The target is a 103-residue protein annotated as containing a nitroreductase TM1586 domain, from bacteria of the family Lachnospiraceae.

Target sequence: MVFSKKIYLSPDIKKDYRKYMRSLKMNKSGFLLYLVVFLEGENSLSLVHNSIFLNNYRKSDALIVGLALGKKAGINLIGNIVEDTYKKRNDFEYYSFFKSEEA

Starting nanobody: QVQLVESGGGLVQAGGSLRLSCAASGFGLIIFFSGWYRQAPGKEREFVAAISGRSGNTYYADSVKGRFTISRDNAKNTVYLQMNSLKPEDTAVYYCAVPLASNSPDLKVFEYWGQGTQVTVSS

Predicted complex (target, then binder):
Amino acid sequence: MVFSKKIYLSPDIKKDYRKYMRSLKMNKSGFLLYLVVFLEGENSLSLVHNSIFLNNYRKSDALIVGLALGKKAGINLIGNIVEDTYKKRNDFEYYSFFKSEEA
Amino acid sequence: QVQLVESGGGLVQAGGSLRLSCAASGFGLIIFFSGWYRQAPGKEREFVAAISGRSGNTYYADSVKGRFTISRDNAKNTVYLQMNSLKPEDTAVYYCAVPLASNSPDLKVFEYWGQGTQVTVSS
């Protein structure tokens, strides 16, 4: 798994970012932790509970672009990403939005 | 099943008005953004207007600011483009684009595009 330099964080994640990053790296599931990701081989945004991600995609080349506490917060981060992509690019190329900043 | 229905195009005199609609239907839809693009013959598709599904913030191309107004009805999952003071250069096929997801345990964002509706503005 790879973390984007341009990662989106819900407010409660921002306050304790290192804690949640360490929990993911230690393969610990968070009860309300959701990831906004590009799964390996996909250009679409996905919202995945961390337990599902750690069980199925931990060793993949998935790009993590968001962390949220709760599904509603995760949906809000997706909305932010969609809006920012439109503002910057006038399109729906979310993967390119993150990769153009990663280069 | 998601269905996307565009309507409201037609022929209008310069200075006139049209209202375009783009309706998304299906179970448990979450609409993140609704946008309008247009394509005139021999030109590339260009951005016209957009509205955030979350914040309600609106965005406009400079060429339509003050003349076009985007709005939405969340209960109907419908976005509207009110086009006033139409000019011949507004003649184009208008496409709506709606990034949305179903409200499911693991969701994925899909981009839906309308088939387009013709707007023709005569002088």

The site combined a helical face, running from target Lys71 to Lys87, with nearby Phe92 and the loop and strand from Glu42 to Leu47. Residues are numbered sequentially along each chain, without an antibody numbering scheme. All structures and changes in binding were computed, not measured.

## Variant 1

Predicted affinity after p.Pro99Val improved greatly. In CDR3, valine packed against target Val82 and Phe92 just as proline had, while binder Val109 gained a backbone hydrogen bond to target Ser44. Releasing proline's backbone constraint may have let the loop settle better. This became the best design so far.

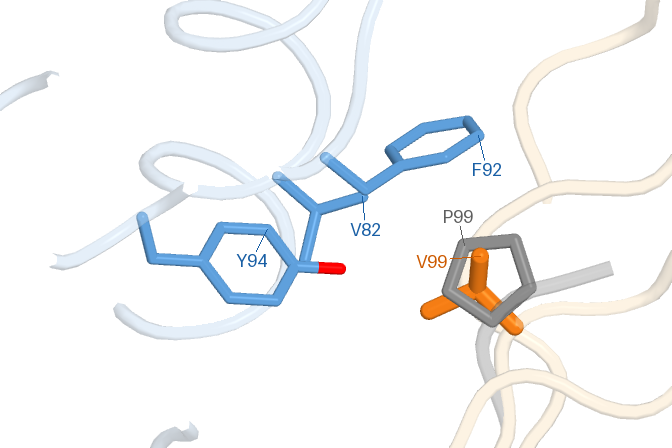
p.Pro99Val beside target Val82, Phe92 and Tyr94, with the old side chain gray, the new one orange and target residues blue. Only one of the repeated predictions is pictured each time, with dashes for its possible hydrogen bonds; the text goes by what most predictions agree on, which may be fewer bonds.

## Variant 2

After p.Ile30Arg and p.Asn103Pro, computed affinity fell sharply. Arg30 in CDR1 still lay against target Ile75, but Pro103 in CDR3 could not replace asparagine's hydrogen bond to target Lys71. The backbone bonds from binder Ser104 to Lys71 and Val109 to Ser44 also disappeared. Either substitution could have been responsible.

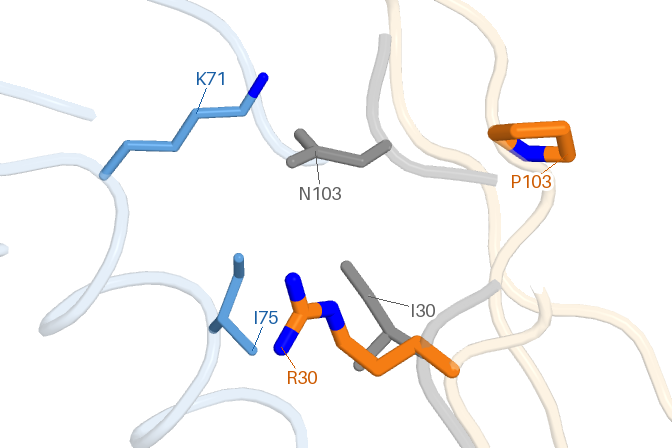
p.Ile30Arg and p.Asn103Pro with target Lys71 and Ile75.

## Variant 3

The substitution p.Val109Ile loosened the binder's predicted hold. This CDR3 residue kept its backbone bonds to target Ser44 and Leu45 and its packing on Leu45 and Ile78. The contacts did not explain the loss, though the space may be too snug for an extra carbon.

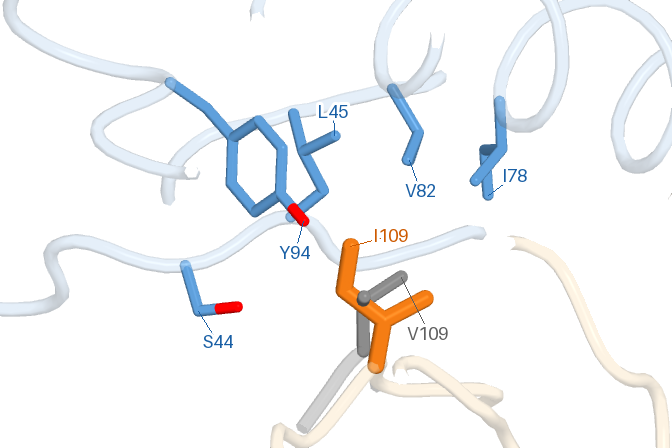
p.Val109Ile among target Ser44, Leu45, Ile78, Val82 and Tyr94.

## Variant 4

Together, p.Arg54Thr and p.Glu111Arg neither helped nor hurt modelled binding. Thr54 in CDR2 stayed against target Gly79 but lacked arginine's hydrogen bond to Asn76, and Arg111 in CDR3 packed on target Phe92 as glutamate had. Binder Asp106 gained contacts with target Val48 and Tyr57, while the Ser44 bond was lost. Gains and losses may have cancelled.

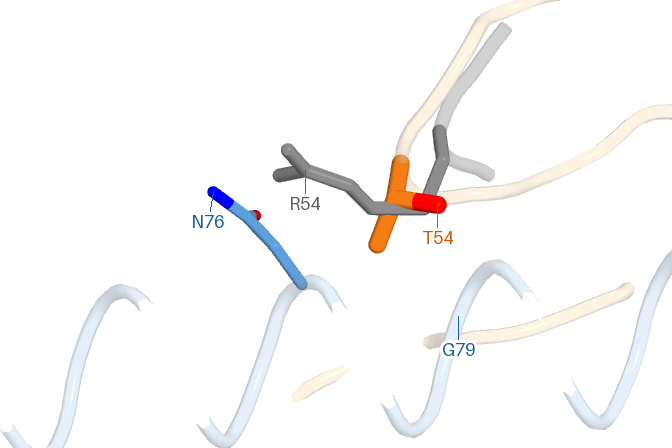
p.Arg54Thr near target Asn76 and Gly79.

## Variant 5

With p.Ser104Gly in place, the target was predicted to be engaged about as well as by the best design so far. This CDR3 position bonded to target Lys71 through its backbone, which glycine preserved, so the serine side chain appeared dispensable. Binder Leu107 also gained packing on Lys71.

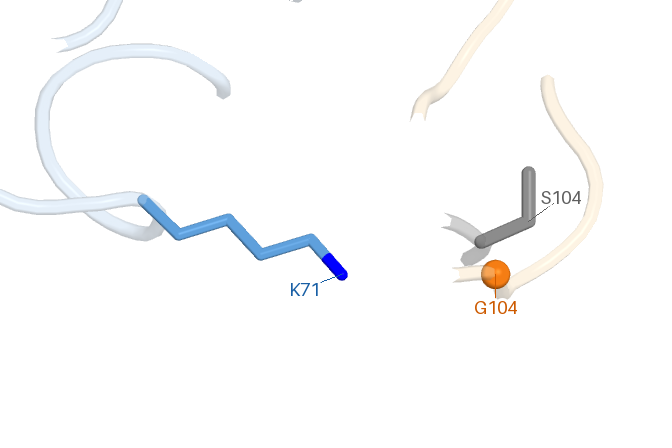
p.Ser104Gly beside target Lys71.

## Variant 6

Introducing p.Ala50Val and p.Asn103Pro made the nanobody a much looser predicted partner. Val50 in CDR2 reached target Tyr86, with which alanine had no steady contact in the best design so far. Pro103 again gave up the bond to target Lys71, and the Ser44 bond went too. Proline, common to two large losses, was the likelier cause.

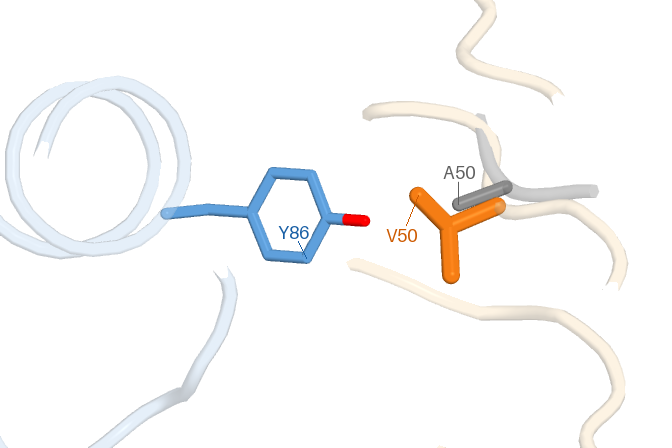
p.Ala50Val beside target Tyr86.

## Variant 7

For p.Tyr59Glu, predicted affinity was essentially unaltered. The CDR2 tyrosine had hydrogen-bonded to target Glu83 and packed on Tyr86 and Lys87, whereas glutamate only grazed the latter two. Binder Asn57 also lost its bond to Glu83, and binder Phe33 its packing on Val82. The contacts did not explain why this cost so little.

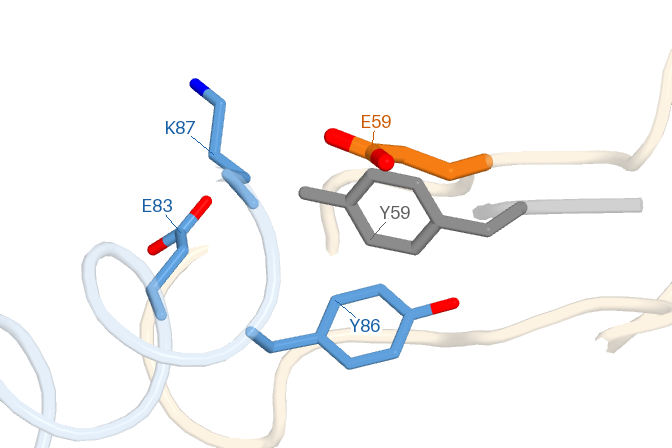
p.Tyr59Glu near target Glu83, Tyr86 and Lys87.

## Variant 8

Computed affinity after p.Asn103Asp was about the same. The hydrogen bond to target Lys71 became a salt bridge. A similarly sized polar partner apparently served the lysine equally well, with any benefit of charge perhaps offset by the cost of shedding water.

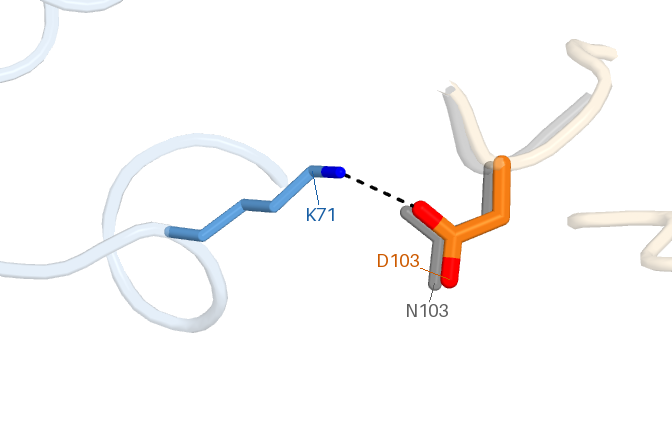
p.Asn103Asp beside target Lys71.

## Variant 9

The substitution p.Val99Thr left the predicted hold neither tighter nor looser. Threonine kept the packing on target Val82, though the Phe92 contact and the bond from binder Val109 to target Ser44 were lost. Neither therefore seemed to explain valine's advantage over proline. Threonine shares valine's branched shape and unconstrained backbone nitrogen, which may have mattered more.

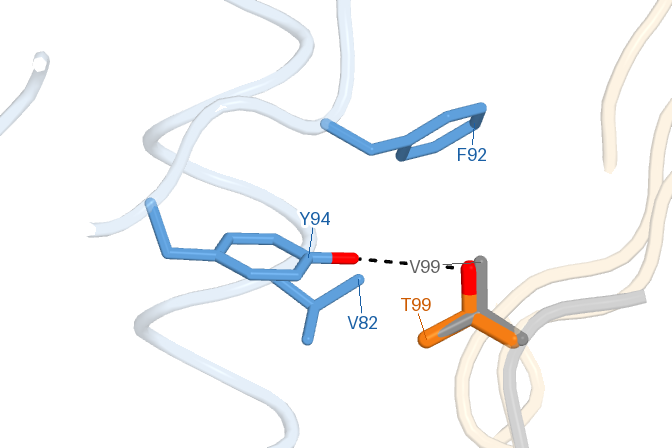
p.Val99Thr with target Val82, Phe92 and Tyr94.

## Variant 10

Binding was modelled for p.Leu107Met, which made little difference. Like leucine, methionine at this CDR3 position paired its backbone with target Leu47 and packed on Leu47 and Ile75. The patch seemed to accept either hydrophobic shape.

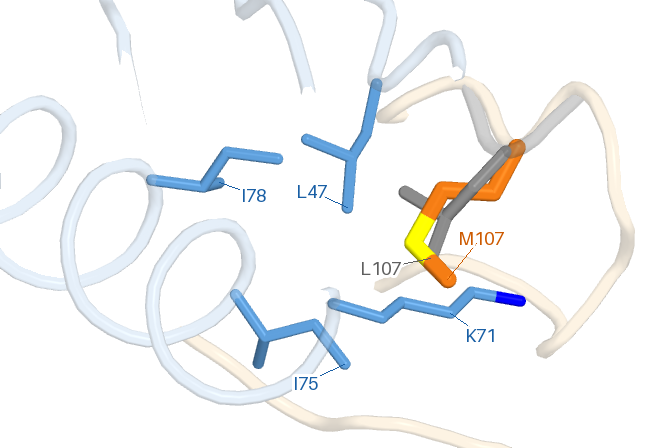
p.Leu107Met among target Leu47, Lys71, Ile75 and Ile78.

## Variant 11

With p.Ala50Val and p.Phe110Gln in place, predicted engagement was better than before. Val50 again packed on target Tyr86, while neither residue at CDR3 position 110 made steady target contact. Binder Phe47, Tyr59 and Val99 lost packing on target Tyr86, Lys87 and Val82, respectively. Valine's added nonpolar contact was a plausible cause, but neither substitution was tested alone. Both were carried forward in the new best design so far.

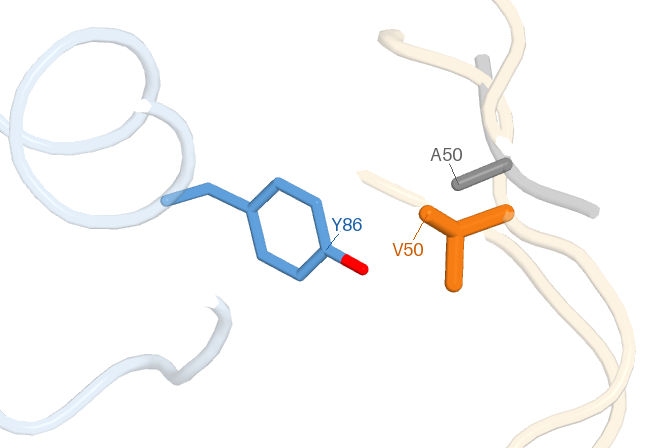
p.Ala50Val against target Tyr86.

## Variant 12

Introducing p.Phe32Asp and p.Tyr59Trp gave a far looser predicted partner, and the complex could not be modelled with confidence. Phe32 in CDR1 had covered target Ile75, Ile78, Gly79 and Val82, and Tyr59 had rested on Tyr86. A carboxylate would suit Phe32's nonpolar patch poorly, although the bulky tryptophan could also have contributed.

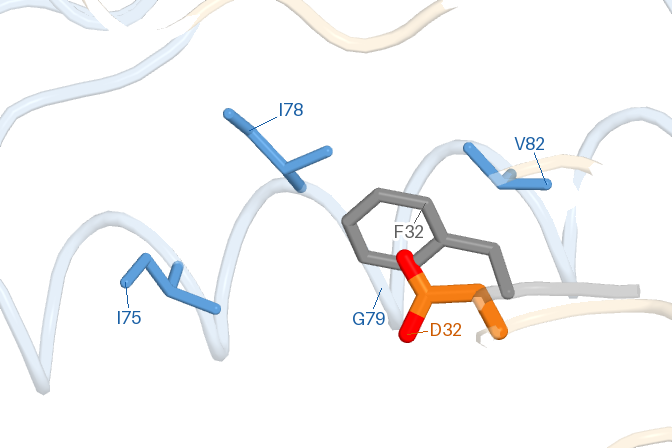
p.Phe32Asp with target Ile75, Ile78, Gly79 and Val82.

## Variant 13

For p.Asn57Tyr, predicted affinity was compromised. This CDR2 position traded a hydrogen bond to target Glu83 for packing on Lys87, and binder Arg54 lost contact with target Gly79. Since the Glu83 bond had vanished without penalty in variant 7, the ring's bulk may have been the greater problem.

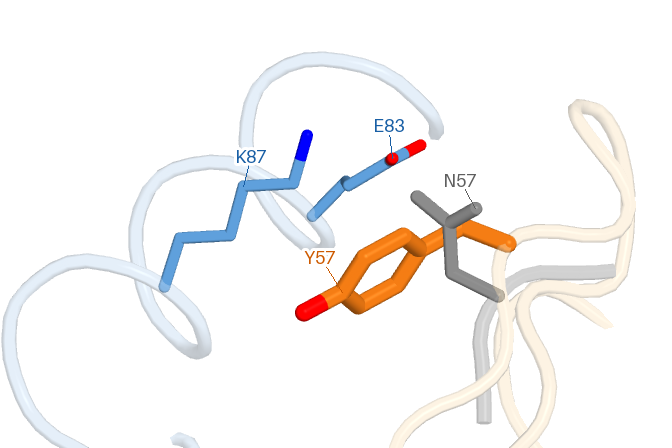
p.Asn57Tyr near target Glu83 and Lys87.

## Variant 14

After p.Tyr59Asn and p.Leu107Lys, computed affinity was greatly reduced. Asn59 no longer held target Tyr86. Lys107 lost the backbone pairing with target Leu47 and the packing on Leu47 and Ile75, merely brushing the strand and Ile78. Bonds from binder Ser55 and Asn57 to target Glu83, and Asn103 to Lys71, also disappeared. Charge in a hydrophobic patch was the likelier cause, though it was not isolated.

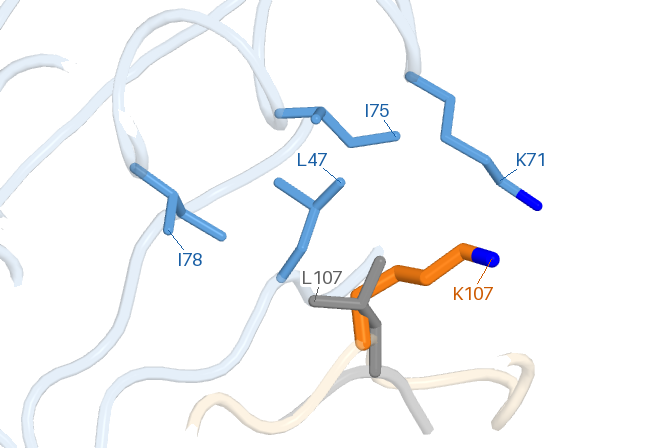
p.Leu107Lys with target Leu47, Lys71, Ile75 and Ile78.

## Variant 15

The pair p.Arg54Gly and p.Tyr59Gln loosened the predicted hold. Gly54 lost the packing on target Gly79, and Gln59 only skimmed Tyr86, Lys87 and Asn90. Binder Ser52 lost its hydrogen bond to target Glu83, although framework Tyr37 gained one to Tyr86, amid other packing shifts. Both positions had tolerated earlier changes, so the cause remained uncertain.

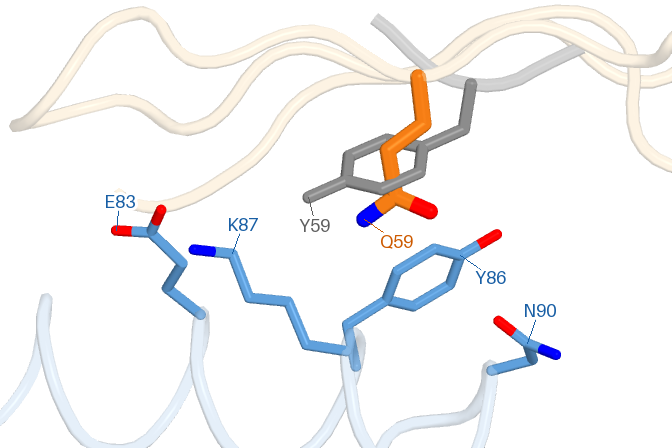
p.Tyr59Gln near target Glu83, Tyr86, Lys87 and Asn90.

## Variant 16

Binding was modelled for p.Ile30Arg alone, which hurt it greatly. Arginine still packed on target Ile75, and binder Phe47 regained Tyr86, but binder Ser104 lost its backbone bond to target Lys71, as in variant 2. A long, positive side chain probably suited this nonpolar spot near a lysine poorly, and may have accounted for much of that earlier loss.

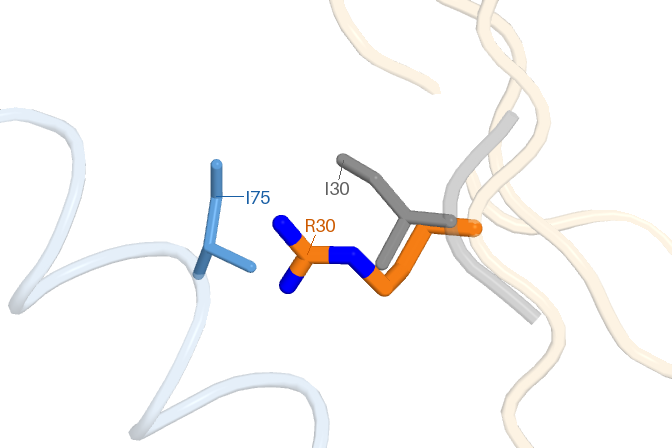
p.Ile30Arg beside target Ile75.

The best design overall was variant 11, carrying p.Ala50Val, p.Pro99Val and p.Phe110Gln. It had a confidently modelled interface and was predicted to bind far better than the starting nanobody.

Final sequence: QVQLVESGGGLVQAGGSLRLSCAASGFGLIIFFSGWYRQAPGKEREFVAVISGRSGNTYYADSVKGRFTISRDNAKNTVYLQMNSLKPEDTAVYYCAVVLASNSPDLKVQEYWGQGTQVTVSS

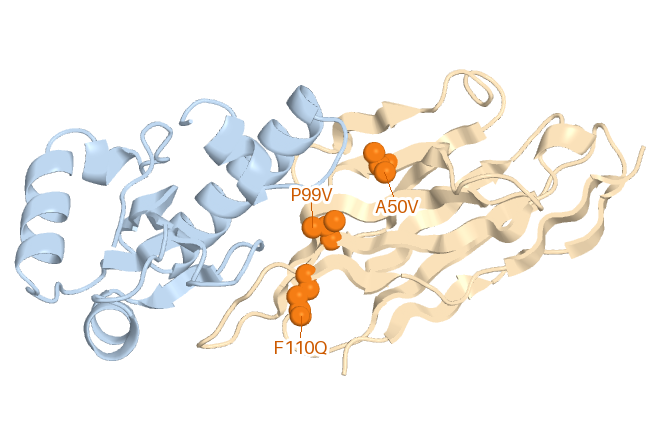
The final complex, with the target pale blue, the binder pale orange and side chains that differ from the start as orange spheres.

The predictions favored hydrophobic cover for target Leu45, Leu47, Ile75, Ile78 and Val82. The binder supplied it with Ile30, Phe32, Phe33, leucine or methionine at 107, and valine rather than isoleucine at 109, with 107 and 109 also pairing their backbones with the target. Position 99 did best with a small branched residue, valine or threonine. Val50 against target Tyr86 was favored in combination with Gln110.

Around this core, the better models placed small polar residues at binder positions 52, 55 and 57 for target Glu83, and asparagine or aspartate at 103 for target Lys71. Binder Lys108 paired with target Glu42 but was never varied. Positions 54, 59, 104 and 111 each tolerated a change. The predictions argued against arginine at 30, proline at 99 and tyrosine at 57 and, on evidence from paired substitutions only, against charge at 32 or 107 and proline at 103.